# Side-chain replacements in a minibinder against tellurite resistance protein TerB

Target, TerB from Alphaproteobacteria (possibly a single domain): MAKARAHPDQLGFVFTAPVAATGAAALAGLEQRICRTVGAMLNSDTRQRELIAAEMSILLDEEVSRAMLDAYSSPARDQHKVPMSRFLALVAVTQRHDLLDPLMREIGAALLIGEEVKTARLGQIERAMAMLDEERRKISATAPLIRGDRFL

Starting binder, 91 residues: HEPITLEEFLKDPKNRKAMEMFLEAVEEFLEEHKDQPGFYELTMTFRGYVLELFVILTSEGMIAQYEFGEEEGTMTFEEFLEKMRELIASQ

Structure prediction before any mutation:
């Protein structure tokens, strides 16, 4: 007996890539993706959830329990949506800005953190210096000496 | 439809072949999109069974979450591939 409206014995793949939010229903399912992000942060952290909750409670100056974290990270518990303040506290405790970044990209933003900003700026400077230095070498190799190093 | 595990599903040679094709397609797709951080939904349907694979692709790597009937898990995408290949090889 067929279980689906389509032919059930066919091998089917449905692959959906992320898109920037535009138009109607562009953020449909966002709450579930936030929930999955909470789960990813918790499950990839080496600390026990009780410790994570305690650190969040300190940062927020309010009680956050292990049970609340379990509920926030369970897709089946859609009535326990993580408040934005607690989500941001979780990011601060776990430092998983990389897991926050995909959510930001859904709304047309991307994240750079403080140390990454400095490292990225240094990398841009280093590349610019290398390009200028290479150009200097090319000019030096083919140009006649006008006021060359003999005056140094 | 009766709930079975991935291990039980993969005891059937046709199901193993379907899974191998899916995993190869998933790897190719994610590689093509490796510079696009975001949420990826990668679903396989075969013989009335549904595997839902959710991948969070980041600059630091990929986290996979899967759902197959009542079975679910969260791990790195590399760990997910290792798990699936180990299950396939154990048949």

The site had two parts. An extended target segment, Gly12 to Thr16, paired with the binder's first strand and presented target Leu11, Phe13 and Phe15 to its second helix. A helical target surface, including Arg33, Arg36, Asp98 and Pro102, met the binder's sheet and loops.

All structures and binding outcomes here were computed, and none came from an assay. Below, residues belong to the binder unless assigned to the target.

## 1. Phe29 to Ile and Met44 to Gln

The mutant carrying Phe29 to Ile and Met44 to Gln was predicted to perform far worse than the running best, then the starting design. Phe29 in helix 2 had contacted target Phe15 and Ala17, and Met44 in strand 1 target Leu11 and Phe13. No reliable complex emerged, perhaps because losing a ring and adding an amide spoiled the nonpolar groove holding the target strand.

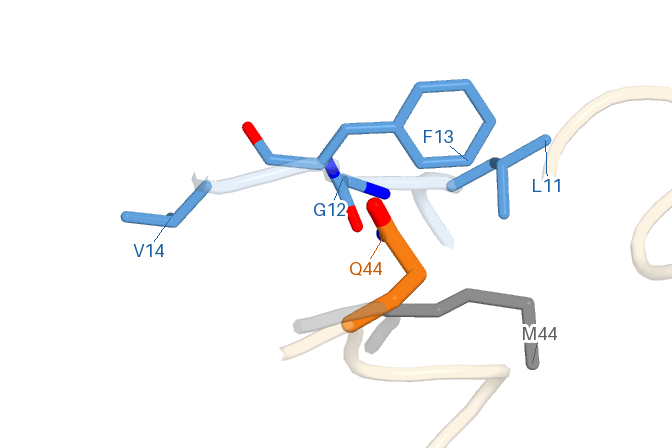
Met44 to Gln, overlaid on the earlier pose near target Leu11 and Phe13, with the old side chain gray, the new one orange and target residues blue. Only one of the repeated predictions is pictured each time, with dashes for its possible hydrogen bonds; a bond that most other predictions lack is treated as absent in the text.

## 2. Phe22 to Met and Phe29 to Asn

In silico, Phe22 to Met with Phe29 to Asn lowered affinity sharply. Both rings had met target Phe15, with Phe22 also reaching target Phe13 and Phe29 target Ala17. The mutant could not be placed with confidence, suggesting that helix 2 needed at least one of these aromatics.

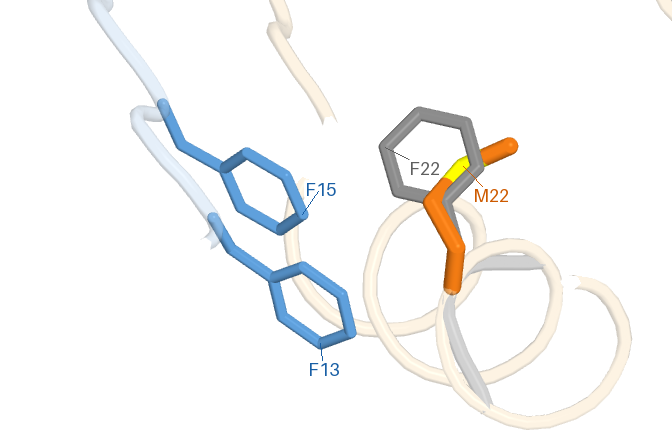
Phe22 to Met, overlaid on the earlier pose near target Phe13 and Phe15.

## 3. Tyr40 to Met and Thr45 to Gln

With Tyr40 to Met and Thr45 to Gln, the binder was expected to bind much less tightly. In strand 1, Tyr40 had covered target Ala17 and Pro18, and Thr45 had shared a backbone hydrogen bond with target Gly12. The new binding mode was uncertain. Tyrosine and threonine both favor strands, so their loss may have weakened the pairing.

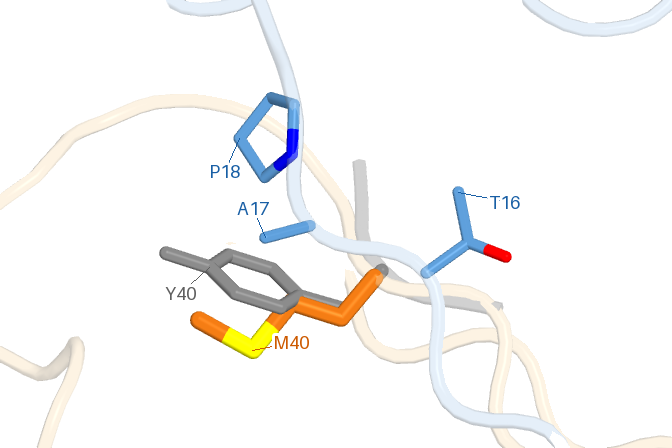
Tyr40 to Met, overlaid on the earlier pose near target Ala17 and Pro18.

## 4. Leu42 to Gln and Phe54 to Glu

Under Leu42 to Gln and Phe54 to Glu, predicted affinity held about steady, and neither was kept. Gln42 retained leucine's contact with target Phe15. In strand 2, Glu54 lay against target Arg36 as the ring had and added a salt bridge, while Phe29 gained contact with target Thr16. The cost of burying polar groups may have offset these gains.

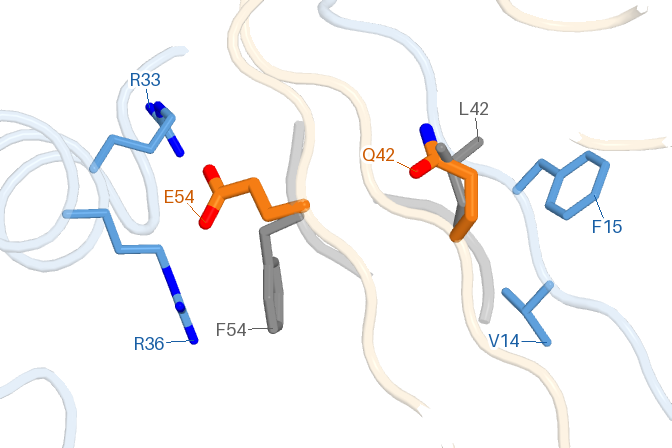
Leu42 to Gln and Phe54 to Glu, with target Phe15 and Arg36.

## 5. His1 to Trp and Met44 to Leu

When His1 to Trp and Met44 to Leu were made, modelled binding was essentially untouched, and the starting design stayed. Neither residue at position 1 engaged the target consistently. Leu44 kept target Phe13 but lost target Leu11, as did Ala18, and Ile56 lost target Pro102. These contacts appeared dispensable here.

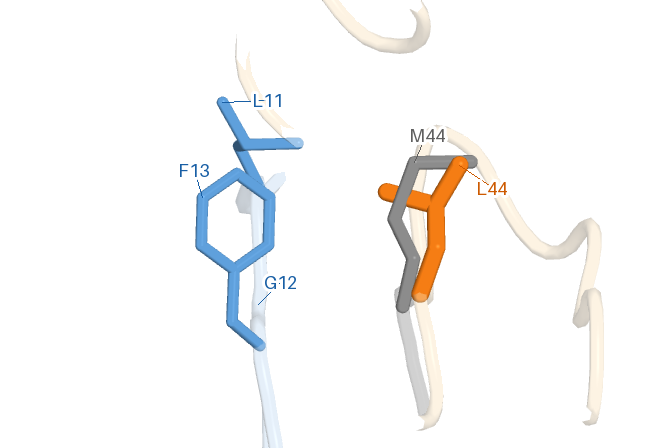
Met44 to Leu, with target Leu11, Gly12 and Phe13.

## 6. Phe22 to Ile and Arg47 to Glu

Put simply, Phe22 to Ile with Arg47 to Glu was predicted to make the binder stick far less tightly. Phe22 had rested on target Phe13 and Phe15, and loop residue Arg47 on target Asp9, but the mutant found no dependable placement. Lost aromatic packing or repulsion between the two carboxylates could have been responsible.

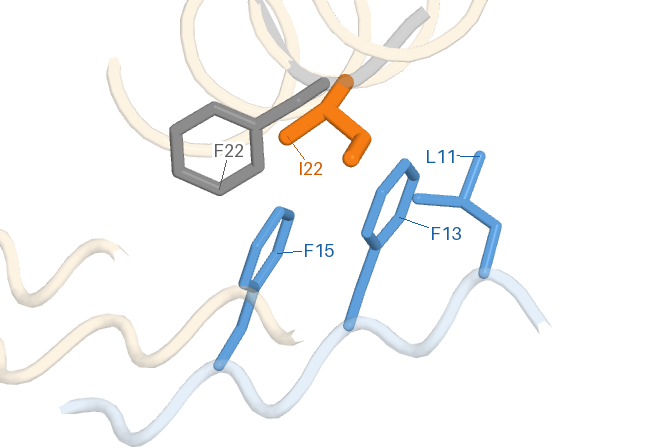
Phe22 to Ile, overlaid on the earlier pose near target Leu11, Phe13 and Phe15.

## 7. Thr5 to Ser and Phe39 to His

The mutant carrying Thr5 to Ser and Phe39 to His was predicted to outperform the running best, and both replacements were carried forward. Loop position 5 had no lasting target contact in either form. Phe39 in strand 1 had touched target Arg33, Pro102 and Leu103. His39 kept only the first and hydrogen-bonded to target Thr37, while Ile56 lost target Pro102. A polar ring plausibly suited this partly polar patch, although its effect was not isolated.

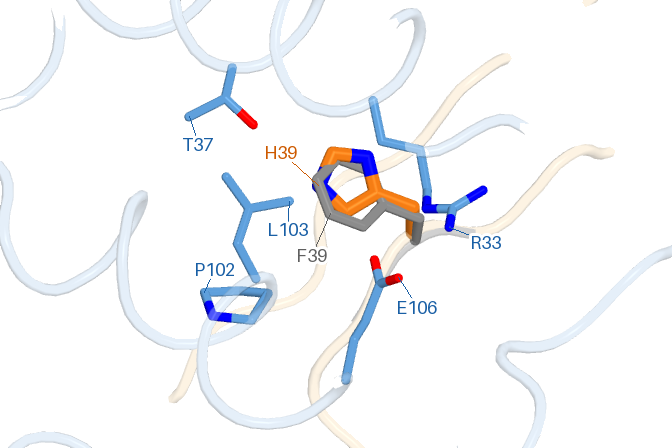
Phe39 to His, with target Arg33, Thr37, Pro102 and Leu103.

## 8. Arg47 to Met and Thr58 to Arg

In silico, Arg47 to Met with Thr58 to Arg greatly lowered affinity. Arg47 had formed a backbone hydrogen bond with target Pro8, and Thr58 in strand 2 had fitted against target Asp98 and Leu99. No trustworthy complex was obtained. Crowding at position 58 and loss of charge at 47 were both possible causes.

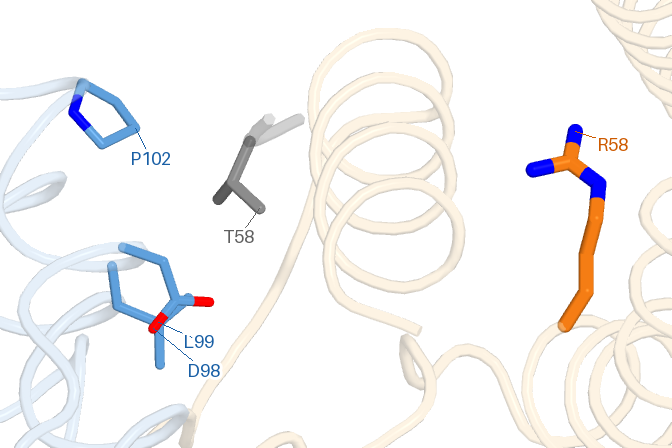
Thr58 to Arg, overlaid on the earlier pose near target Asp98, Leu99 and Pro102.

## 9. Tyr40 to Leu and Thr43 to Phe

With Tyr40 to Leu and Thr43 to Phe, the binder was expected to bind less tightly. Leu40 still met target Ala17 and Pro18, Phe43 preserved the backbone bond to target Val14, and His33 gained contact with target Ala17. The contacts did not explain the decline.

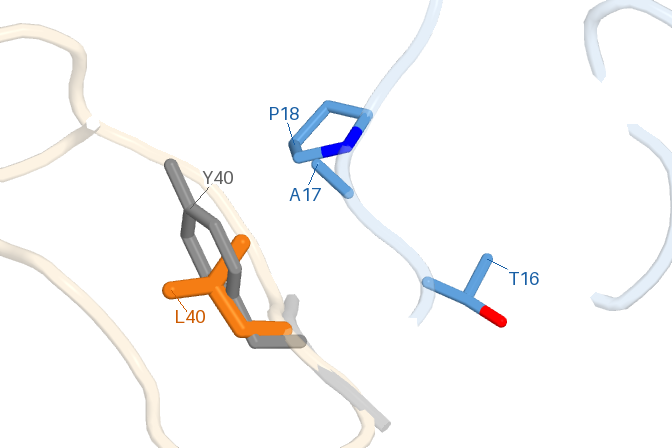
Tyr40 to Leu, with target Thr16, Ala17 and Pro18.

## 10. Pro37 to Val and Thr43 to Ile

Under Pro37 to Val and Thr43 to Ile, computed affinity fell steeply. Pro37 had leaned on target Arg105, whereas Val37 only grazed target Pro18. Ile43 kept the backbone bond to target Val14, but the binder shifted, and His39, Phe54 and Thr58 lost their packing against target Arg33, Arg36 and Asp98, respectively. Proline's rigidity may have helped its loop orient the sheet toward the target helices.

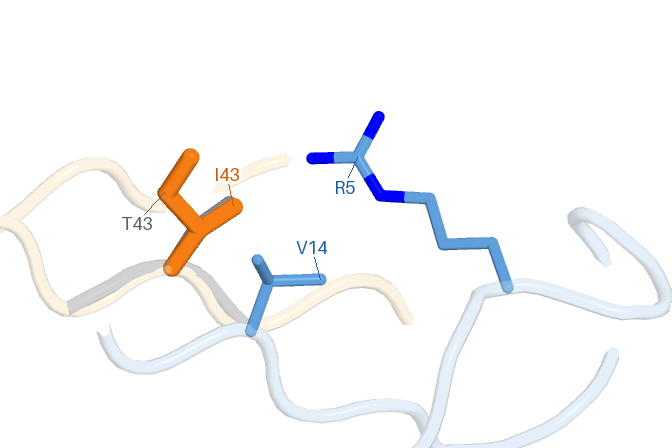
Thr43 to Ile near target Arg5 and Val14, with the old binder overlaid on the new pose.

## 11. Leu57 to Met and Gly69 to Glu

When Leu57 to Met and Gly69 to Glu were made, modelled binding improved, and the mutant became the running best. Position 57 in strand 2 only brushed target Pro102 before and after, and loop position 69 made no persistent target contact. The contacts left this gain unexplained.

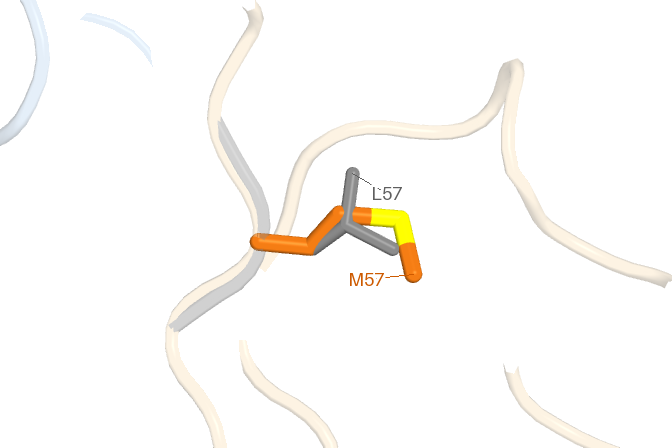
Leu57 to Met, with no target residue near enough to be drawn.

## 12. Glu41 to His and Arg47 to Met

Glu41 to His with Arg47 to Met was predicted to loosen the binder's hold greatly. Glu41 had paired through its backbone with target Thr16, and Arg47 by now formed a salt bridge with target Asp9. The mutant's position was unresolved. Methionine cannot supply that bridge, which offered one explanation, though His41 may also have contributed.

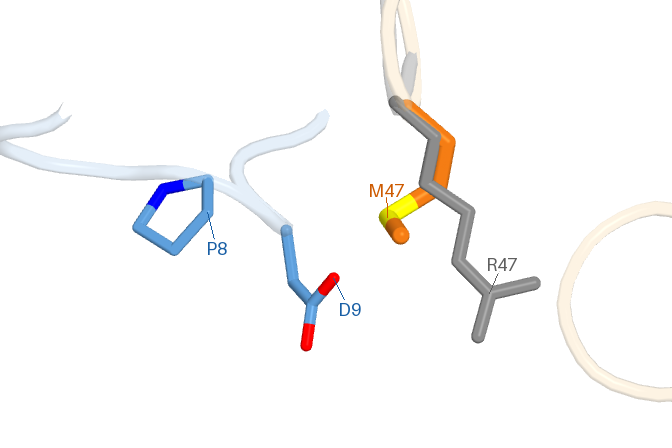
Arg47 to Met, overlaid on the earlier pose near target Pro8 and Asp9.

## 13. Ala25 to Glu and Thr58 to Ile

The mutant carrying Ala25 to Glu and Thr58 to Ile was predicted to perform worse than the running best. Position 25 in helix 2 still met target Phe13 and Phe15, and position 58 target Asp98, Leu99 and Pro102. However, the Arg47 bridge to target Asp9 disappeared, Glu60 lost target Asp98, and Ile63 lost target Ala40. These losses, or a charge placed against two aromatic rings, may have been costly.

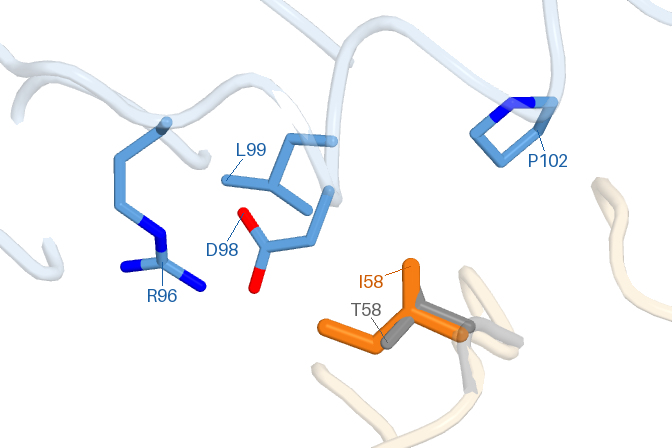
Thr58 to Ile, with target Asp98, Leu99 and Pro102.

## 14. Ala25 to Leu and Thr43 to Met

In silico, Ala25 to Leu with Thr43 to Met left affinity about the same, and neither was retained. Leu25 met target Phe13 and Phe15, as alanine had. Met43 kept the backbone bond to target Val14 and added packing against it. Position 25 thus seemed to have room for a larger nonpolar group.

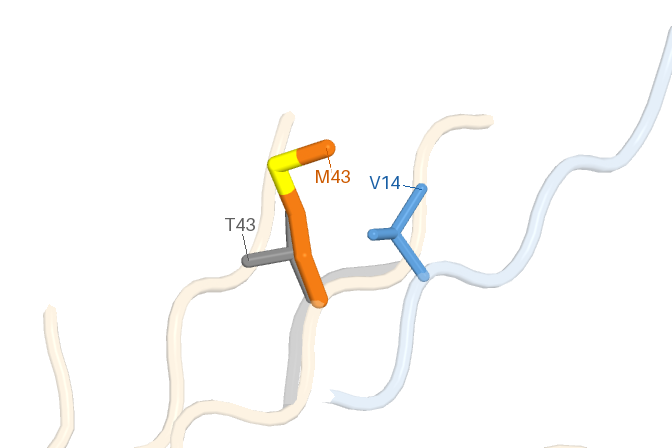
Thr43 to Met, with target Val14.

## 15. Leu42 to Met and Ser59 to Pro

With Leu42 to Met and Ser59 to Pro, the binder was expected to bind far less tightly. Met42 preserved contact with target Phe15, and neither residue at loop position 59 held the target steadily. Phe29 gained target Thr16, but His39 lost its hydrogen bond to target Thr37, Phe46 lost target Gln10, and Ile63 lost target Ala40. Proline may have distorted the loop and disturbed the adjoining sheet.

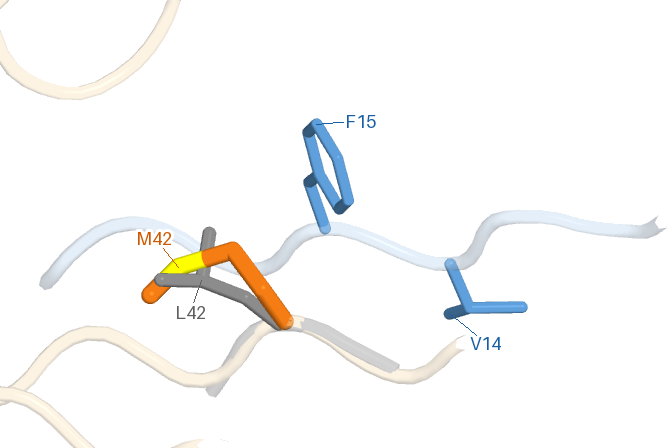
Leu42 to Met, with target Val14 and Phe15.

## 16. Ser59 to Tyr and Glu60 to Lys

Under Ser59 to Tyr and Glu60 to Lys, predicted affinity went up, and both entered the running best. Unlike serine, Tyr59 reached target Asp98 and Asp101. Lys60 touched target Asp98, as glutamate had. The ring's added surface and a positive charge near this acidic patch could each have helped, although no salt bridge appeared.

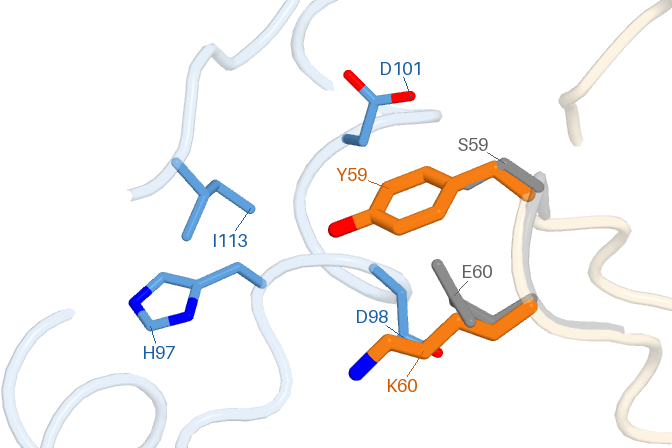
Ser59 to Tyr and Glu60 to Lys, with target His97, Asp98, Asp101 and Ile113.

## 17. Gly38 to Leu and Tyr59 to Arg

When Gly38 to Leu and Tyr59 to Arg were made, modelled binding was severely compromised. Gly38 in strand 1 had lightly touched target Pro18 and Pro102, and Tyr59 had covered target Asp98 and Asp101. No convincing arrangement resulted, despite arginine's complementary charge. Leucine may have crowded the target prolines, or the tyrosine ring may have been needed.

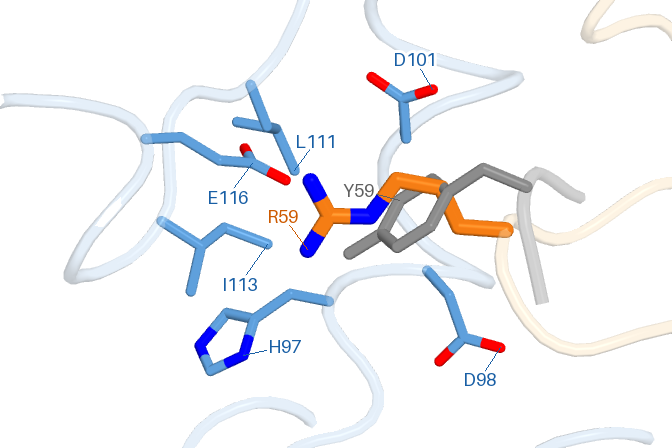
Tyr59 to Arg, overlaid on the earlier pose near target Asp98 and Asp101.

## 18. His39 to Phe and Tyr59 to Pro

Put simply, His39 to Phe with Tyr59 to Pro was predicted to make the binder stick less tightly. Phe39 kept target Arg33 and regained target Pro102 and Leu103, but lacked the hydrogen bond to target Thr37. Pro59 lost target Asp98 and only skimmed target Asp101. The restored nonpolar packing apparently did not compensate.

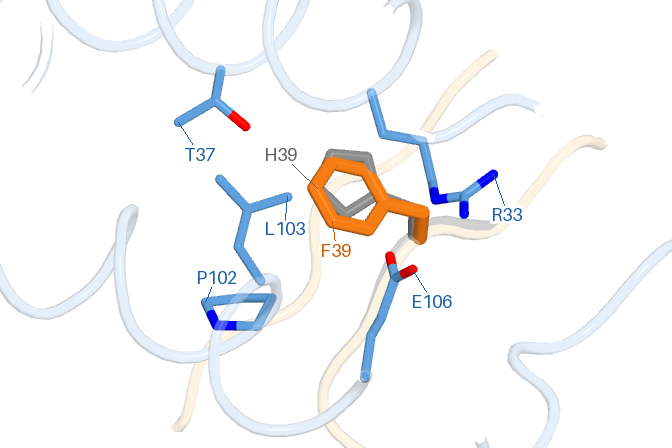
His39 to Phe, with target Arg33, Thr37, Pro102 and Leu103.

## The final design and what the target favored

Mutant 16 was the best overall: HEPISLEEFLKDPKNRKAMEMFLEAVEEFLEEHKDQPGHYELTMTFRGYVLELFVIMTYKGMIAQYEFEEEEGTMTFEEFLEKMRELIASQ

It carried Thr5 to Ser, Phe39 to His, Leu57 to Met, Ser59 to Tyr, Glu60 to Lys and Gly69 to Glu. Its interface was modelled with confidence, and its predicted binding was far better than that of the starting design.

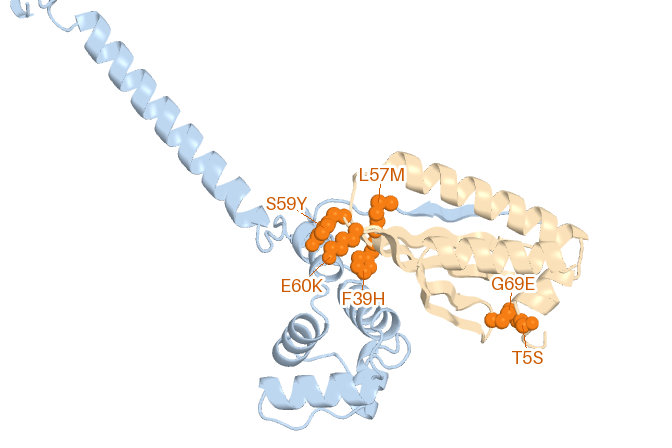
The final complex, with the target pale blue, the binder pale orange and side chains that differ from the start as orange spheres.

Because replacements came in pairs, preferences at single positions remained inferences. Along the target's extended segment, the predictions favored backbone pairing through binder positions 41, 43 and 45, aromatics at 22 and 29 around target Phe15, and tyrosine at 40. They also favored nonpolar side chains at 25 and 44, and arginine at 47 beside target Asp9.

Against the target helices, they favored proline at 37, a hydrogen-bonding histidine at 39, small residues at 38 and 58, and Tyr59 with Lys60 at the acidic patch. Phe54, Gln65 and Glu67 engaged target Arg36, the last through a salt bridge. Met57 and Glu69 were favored together without an evident interface role.

The predictions argued against removing the helix 2 rings at 22 and 29, putting a charge at 25, neutralizing or reversing Arg47, adding bulk at 38 or 58, and placing proline at 59.